Designing a minibinder against a pentatricopeptide repeat protein

The binder covers a mostly helical surface with a hydrophobic centre and a charged rim, on a pentatricopeptide repeat-containing protein from fabids. All structures and outcomes here are computed predictions, with no affinity measurements behind them.

Target sequence: MMTLSSISRFMSSSVGRKSHKFSILRFSAASDGEIVYNRLQENGGNIEKTLSSINVQLDSKCVSQVLKRCYRSQSQMGLRFFIWAGLHSSYRHSYFMYSKACELCEIKLNPSVIFDVLEAYRIEGRFVSLKAFKVVFNLCKEAKLADEALRVLRKIPDFGLRPDTTVYNVVIRLFCDKGI

Starting binder: DKDDKEEEKVIKKLAEQLRKVVEGEEMDEKDIEDLRKEIKNSKLPEKKKKLFLNVLKWIEKEEEQ

A model of the two together, with the target as the first chain:
């Protein structure tokens, strides 16, 4: 029998899988977070390539565990992981996960981490999608960082993108959804 | 309810003003005043009106910088 940790990955690529879906769901959260974190510690540079090679099922427990392990000492890595996780079609960050990421990546205390990550992406020549920027805008909303969100908007062209009307609408909605 | 359509129109107008600030276009003072009046005169809940007016103030402050 394959290990349940190994099985969890074939759910993200259902073609050719060994079809042990129900086993994966029962086993994944704590074990998968440890696997992800340990692999990030082994590779110092290309976090997203490392993450793409790992066959884990994303869920809120996995994401929380990685962020908790990155807390205070590795906020940039934690934030890159959080952005990467938010790009998946089979997993979506909940409202509570954005709040937790703001705490564990210290977004409010040290918002420069957002710009450090964006600069790292730019130096690395990494493609960054508008969807990735939407994850960042949601973090800014949770942390009530309106001025920083404007600065992020001004960084989008550095990635060969242009904010469209939809991006501007999303930013306005995000800041309007918070009550005083 | 159709407050959503009125809300959507205000959001689009705020987004256009934000685009101008981000892209360095000059804002038309008449457009800003018209938008402020539209928000104040809207059927939107009072709490939503205050949020939109605060966003407009934030956009205006960024243009002044």
């Amino acid at each position: 029998m394959m290990t349940l940790s190994s099985i969890s990955r074939f759910m993200s690529s259902s073609v050719g899988r060994k079809s042990h879906k129900f086993s994966i769901l029962r086993f994944s959260a704590a074990s998968d977070g440890e696997i992800v974190y340990n692999r990030l510690q082994e590779n110092g540079g290309n976090i997203e390539k490392t993450l793409s090679s790992i066959n884990v099922q994303l869920d809120s427990k996995c994401v929380s565990q990685v962020l908790k392990r990155c807390y205070r000492s590795q906020s940039q890595m934690g934030l890159r992981f959080f952005i990467w996780a938010g790009l998946h079609s089979s997993y979506r960050h909940s409202y509570f996960m954005y709040s937790k990421a703001c705490e564990l990546c210290e977004i409010k205390l040290n918002p420069s981490v957002i710009f450090d990550v964006l600069e790292a992406y730019r130096i690395e020549g990494r493609f960054v999608s508008l969807k990735a920027f939407k994850v960042v805008f949601n973090l800014c909303k949770e942390a009530k960082l309106a001025d920083e969100a404007l600065r992020v908007l001004r960084k989008i062209p550095d990635f060969g993108l242009r904010p469209d009307t939809t991006v501007y609408n999303v930013v306005i909605r995000l800041f309007c959804d918070k009550g005083i | 309810d159709k407050d959503d359509k009125e809300e959507e129109k205000v959001i689009k107008k705020l987004a256009e003003q934000l685009r101008k600030v981000v892209e360095g276009e000059e804002m038309d003072e008449k457009d800003i005043e018209d938008l402020r009046k539209e928000i104040k005169n809207s059927k939107l809940p009072e709490k939503k009106k205050k949020l939109f007016l605060n966003v407009l103030k934030w956009i205006e402050k960024e243009e002044e910088q």

The 65-residue binder lays Ile11, Leu14, Ala15, Leu18 and Val22 of helix 1 across a target patch that includes Leu153, Tyr168 and Ile172. Its helix 3 reaches the target's Leu150 and Cys176. Mutations are always in the binder, and residues numbered above 65 are always the target's. Each mutant is made from and compared with the running best, initially the starting binder.

1. What follows from Ile11 to Leu with Lys12 to Arg, both in helix 1? Prediction: the mutant ranks worse. Ile11 rests against Asn169, Ile172 and Arg173, whereas leucine keeps only Arg173. Position 12 grazes Asn169 either way, so lost packing at 11 is the likelier cause.

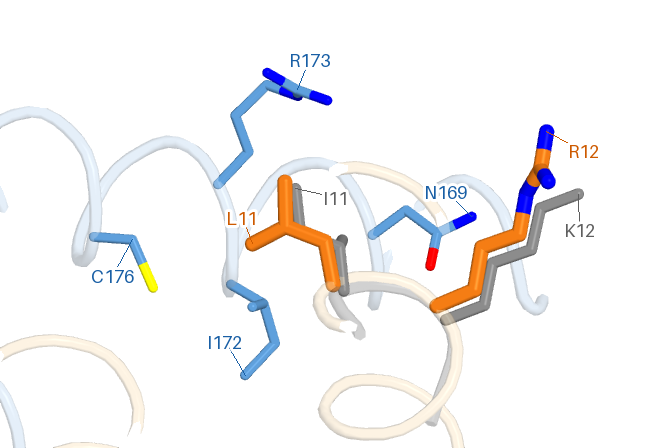
Ile11 to Leu and Lys12 to Arg beside Asn169, Ile172 and Arg173, with old side chains gray, new ones orange and target residues blue. Dashes in these pictures mark polar contacts in a single prediction; some don't hold up in repeat predictions, and the text doesn't count them.

2. How do Lys12 to Met and Val22 to Ala fare? Prediction: they are expected to impair binding greatly. Val22 spans Leu153 and Tyr168, but alanine reaches only the tyrosine, while position 12 stays marginal. The shorter side chain may leave part of the hydrophobic patch uncovered.

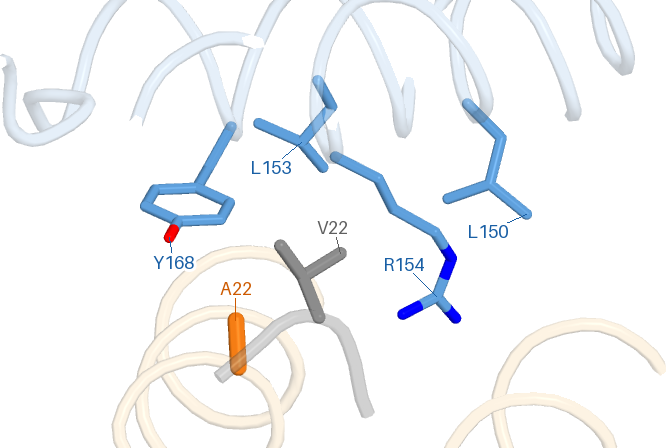
Val22 to Ala beside target Leu153 and Tyr168.

3. What about Leu14 to Asn with Arg19 to His? Prediction: this mutant ranks far worse. Leu14 lies on Ile172, and Arg19 on Tyr168 near the like-charged Arg162. The mutant cannot be placed reliably, so its contacts are unknown, though a polar amide plausibly suits Ile172 poorly.

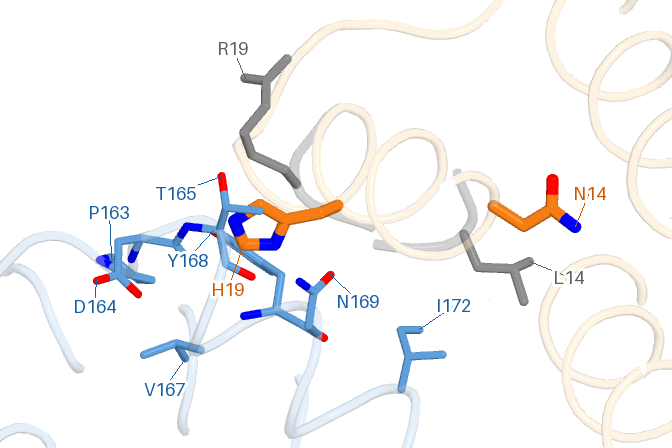
Leu14 to Asn and Arg19 to His, laid onto the earlier pose, near target Tyr168 and Ile172.

4. What happens with Leu18 to Asn and Ile59 to Asn? Prediction: computed affinity is far lower. Leu18 nestles among Leu153, Tyr168, Val171 and Ile172, while Ile59 in helix 3 only brushes Ile172. No dependable pose emerges, perhaps because a central hydrophobic side chain has become polar.

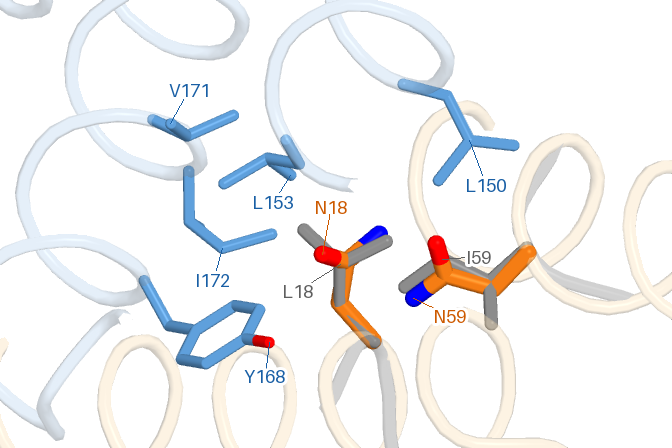
Leu18 to Asn and Ile59 to Asn, laid onto the earlier pose, near target Leu153, Tyr168 and Ile172.

5. How does helix 3 respond to Val55 to Ala with Ile59 to Val? Prediction: the mutant ranks better and becomes the running best. Both positions touch the target only lightly, before and after. Elsewhere, binder Glu7 gains a salt bridge with Arg173 and Leu51 meets Cys176, so smaller side chains may let the helices settle differently.

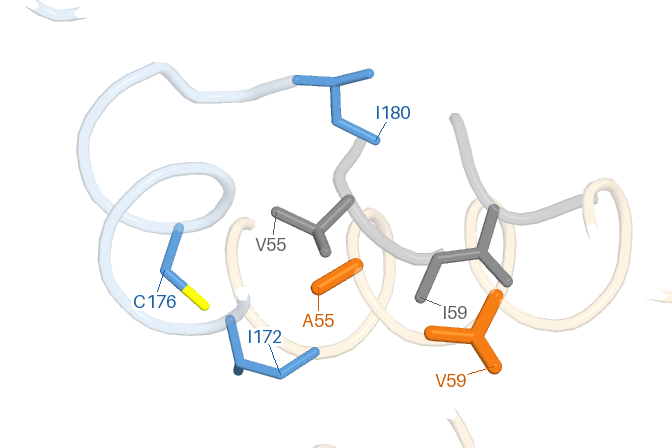
Val55 to Ala and Ile59 to Val beside target Ile172, Cys176 and Ile180.

6. What comes of Leu14 to Phe with Asn54 to Lys? Prediction: modelled affinity decreases sharply. Beforehand, Leu14 contacts Ile172 and Asn54 skims Gly179; afterwards, the binder's placement is uncertain. An aromatic ring may be too bulky at 14, but the lysine could also be responsible.

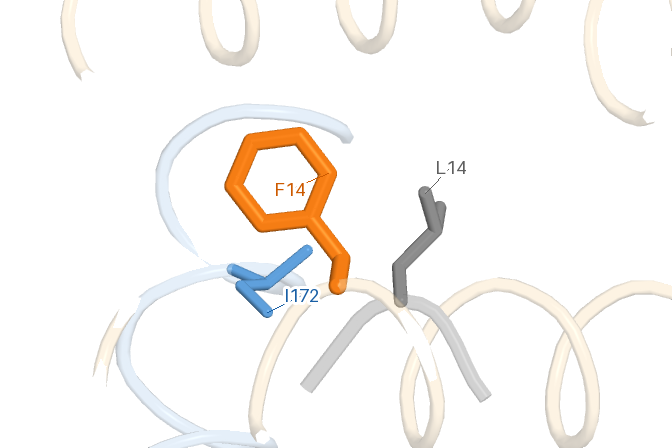
Leu14 to Phe beside target Ile172.

7. Where do Leu14 to Pro and Ala15 to Ser lead? Prediction: the design ranks far worse. The original pair covers Ile172, Tyr168 and Asn169. The mutant sits differently, with Pro14 against target Tyr95 and Ser15 lacking a stable partner. Proline cannot donate a backbone hydrogen bond and probably distorts helix 1.

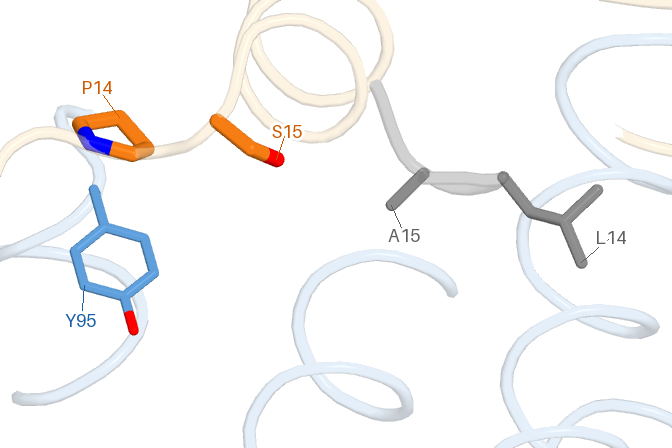
Leu14 to Pro and Ala15 to Ser near target Tyr95, with the old binder laid onto the new pose.

8. What is the effect of Leu53 to Arg with Trp58 to Arg? Prediction: the pair is expected to improve binding, and both mutations are carried forward. Trp58 leans on Leu150 and Phe175. Arg58 keeps Phe175, reaches Ala146 and forms a salt bridge with Asp147. Position 53 has no lasting target contact either way, which suggests that charge pairing at 58 matters more.

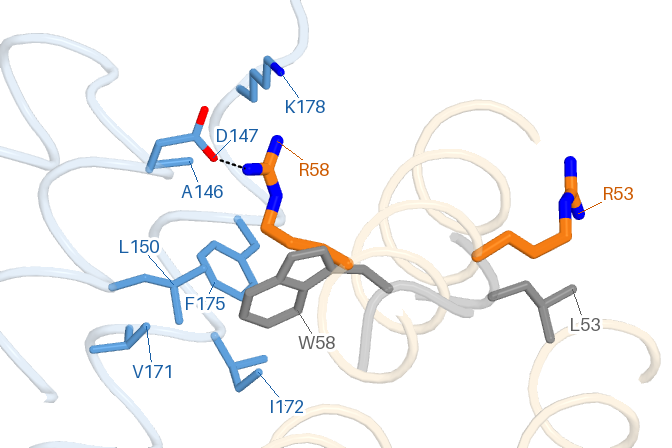
Leu53 to Arg and Trp58 to Arg with target Ala146, Asp147 and Phe175.

9. How do Ala15 to Thr and Glu62 to Leu compare? Prediction: the mutant ranks about the same and is not kept. Thr15 retains Tyr168 and Asn169 and adds a hydrogen bond to the latter. Leu62 stays on Leu150 but gives up the glutamate's salt bridge with Arg154. Gain and loss may cancel.

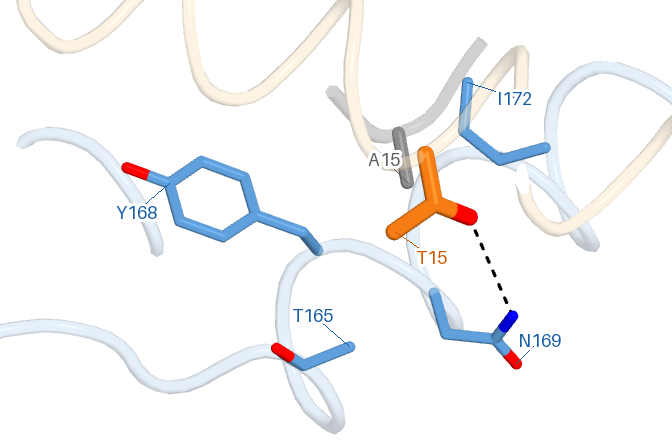
Ala15 to Thr beside target Tyr168 and Asn169.

10. What do Ile11 to Thr and Leu51 to Met bring? Prediction: computed affinity is lower. Position 11 keeps Ile172 but trades Arg173 for Asn169, and binder Glu8 loses its salt bridge with Arg173. Met51 touches Cys176 as leucine does, so a looser hold on Arg173 is a plausible cause.

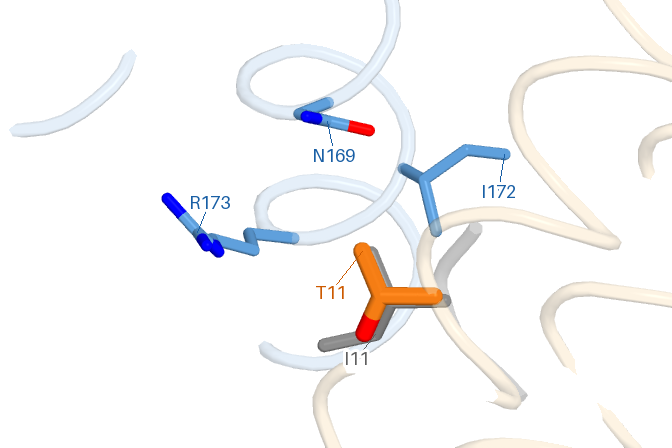
Ile11 to Thr beside target Asn169, Ile172 and Arg173.

11. What if Leu51 to Lys accompanies Ala55 to Thr? Prediction: modelled affinity is essentially unchanged, and the running best stands. Lys51 preserves the Cys176 contact. Ala55 meets only Phe175, while threonine adds Ile172 and Cys176, hydrogen bonding to the cysteine's backbone. The contacts do not explain why these additions bring no benefit.

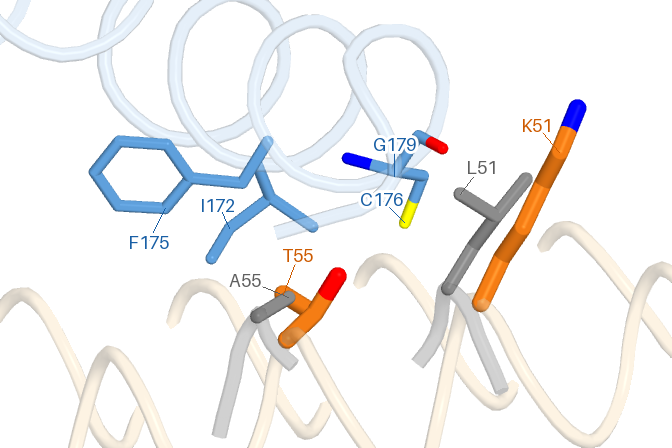
Leu51 to Lys and Ala55 to Thr beside target Ile172, Phe175 and Cys176.

12. How does helix 1 respond to Ala15 to Pro with Glu23 to Pro? Prediction: they are expected to impair binding severely. Ala15 fits against Tyr168 and Asn169, and Glu23 pairs with Arg162. The mutant has no trustworthy pose. The prolines probably disrupt the helix, and the charge that paired with Arg162 is gone.

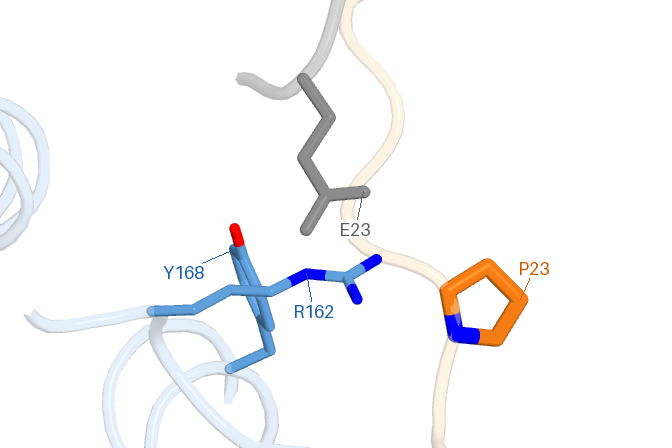
Glu23 to Pro, laid onto the earlier pose, near target Arg162 and Tyr168.

13. What results from Glu8 to Thr with Leu14 to Lys? Prediction: the mutant ranks far worse. Glu8's salt bridge with Arg173 and Leu14's contact with Ile172 both vanish as the pose changes, and neither replacement finds a consistent partner. Burying a charge against Ile172 would likely be costly.

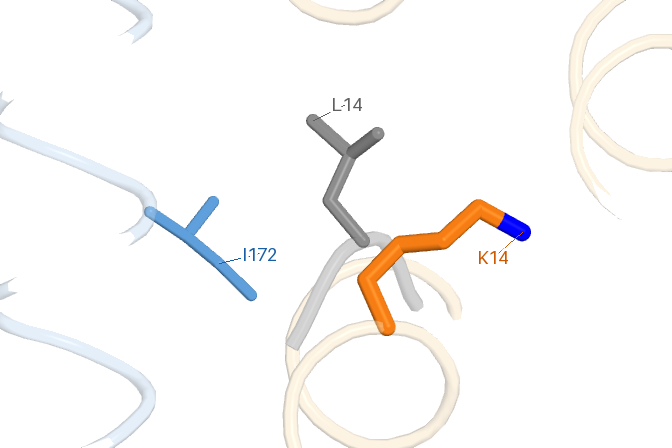
Leu14 to Lys with target Ile172.

14. And Leu14 to Met with Arg58 to Phe? Prediction: computed affinity decreases. Met14 still contacts Ile172. Phe58 lies against Leu150, Phe175 and Ile180 but cannot replace the salt bridge with Asp147. As with the earlier tryptophan, a ring seems to serve this site less well than a positive charge.

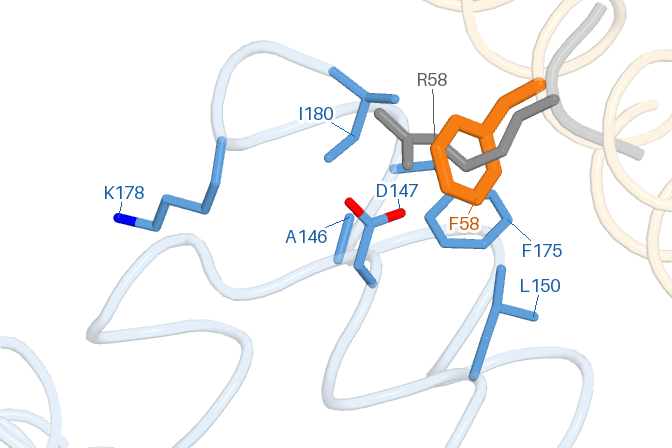
Arg58 to Phe beside target Asp147, Leu150, Phe175 and Ile180.

15. How do Val21 to Glu and Phe52 to Ile fare? Prediction: the pair ranks worse. Glu21 turns a glancing contact with Arg154 into a salt bridge, and position 52 keeps Cys176. These contacts do not account for the decline.

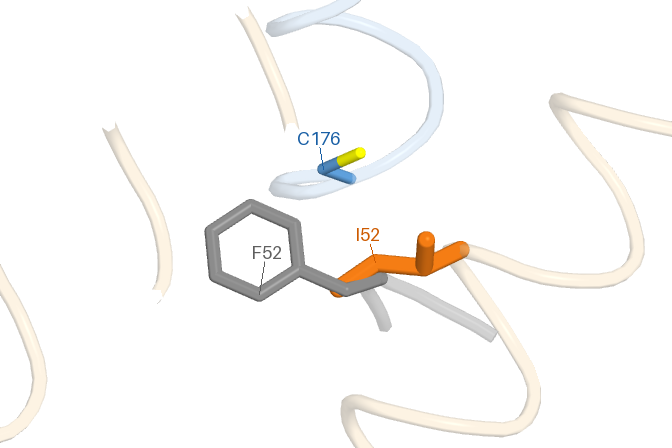
Phe52 to Ile beside target Cys176.

16. What follows from Leu18 to Asp with Glu62 to Asp? Prediction: modelled affinity is far lower. Leu18's hydrophobic cluster and Glu62's contacts with Leu150 and Arg154 are lost. In a different pose, Asp18 meets target Ser94 and Phe96, while Asp62 grazes target Asp59 and Ser60. The original hydrophobic site probably cannot accommodate a carboxylate at 18.

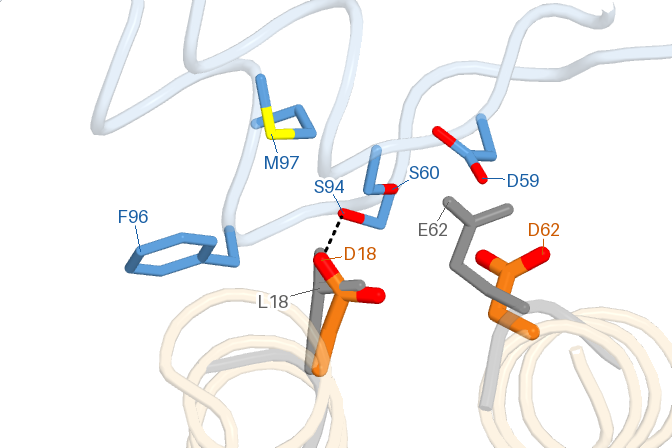
Leu18 to Asp and Glu62 to Asp near target Asp59, Ser60, Ser94 and Phe96, with the old binder laid onto the new pose.

17. What happens with Lys12 to Asn and Leu51 to Lys? Prediction: computed affinity increases, and both mutations are kept. Asn12 turns a faint contact with Asn169 into a hydrogen bond. Lys51 holds Cys176 and adds a salt bridge with Asp177, which it lacks in mutant 11. Either mutation, or both, may supply the gain.

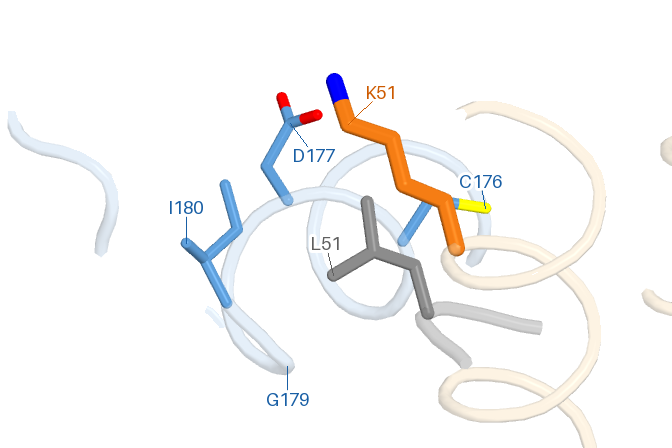
Leu51 to Lys beside target Cys176 and Asp177.

Mutant 17 is the overall best, ranking far better than the start, with a confidently modelled interface. It carries Lys12 to Asn, Leu51 to Lys, Leu53 to Arg, Val55 to Ala, Trp58 to Arg and Ile59 to Val.

Final binder: DKDDKEEEKVINKLAEQLRKVVEGEEMDEKDIEDLRKEIKNSKLPEKKKKKFRNALKRVEKEEEQ

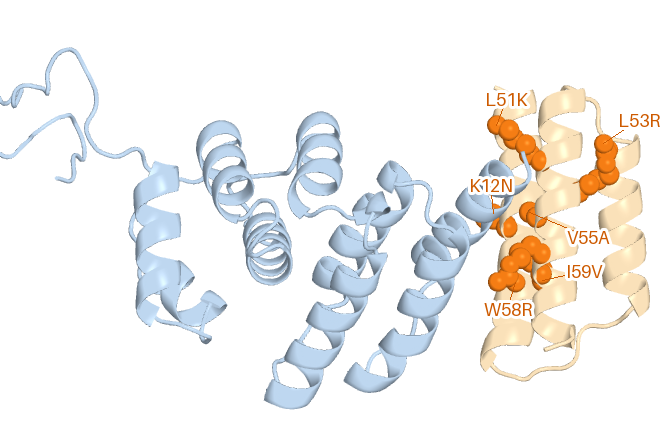
The final complex, with the target pale blue, the binder pale orange and side chains that differ from the start as orange spheres.

Because mutations come in pairs, preferences at single positions are inferences. The predictions favor an aliphatic face on binder helix 1: Leu14 on Ile172, Leu18 among Tyr168, Val171 and Ile172, Ile11 against Arg173, and Val22 reaching Leu153. On helix 3 they favor keeping Phe52 on Cys176, with small side chains at 55 and 59 beside Phe175.

Around that centre, they favor complementary polar partners: Glu8 for Arg173, Asn12 for Asn169, Glu23 for Arg162, Lys51 for Asp177 and Arg58 for Asp147. An added salt bridge or hydrogen bond does not guarantee a better rank, however. The predictions argue against prolines in helix 1, polar or charged residues at 14 and 18, a bulky ring at 14, and a shorter side chain at 22.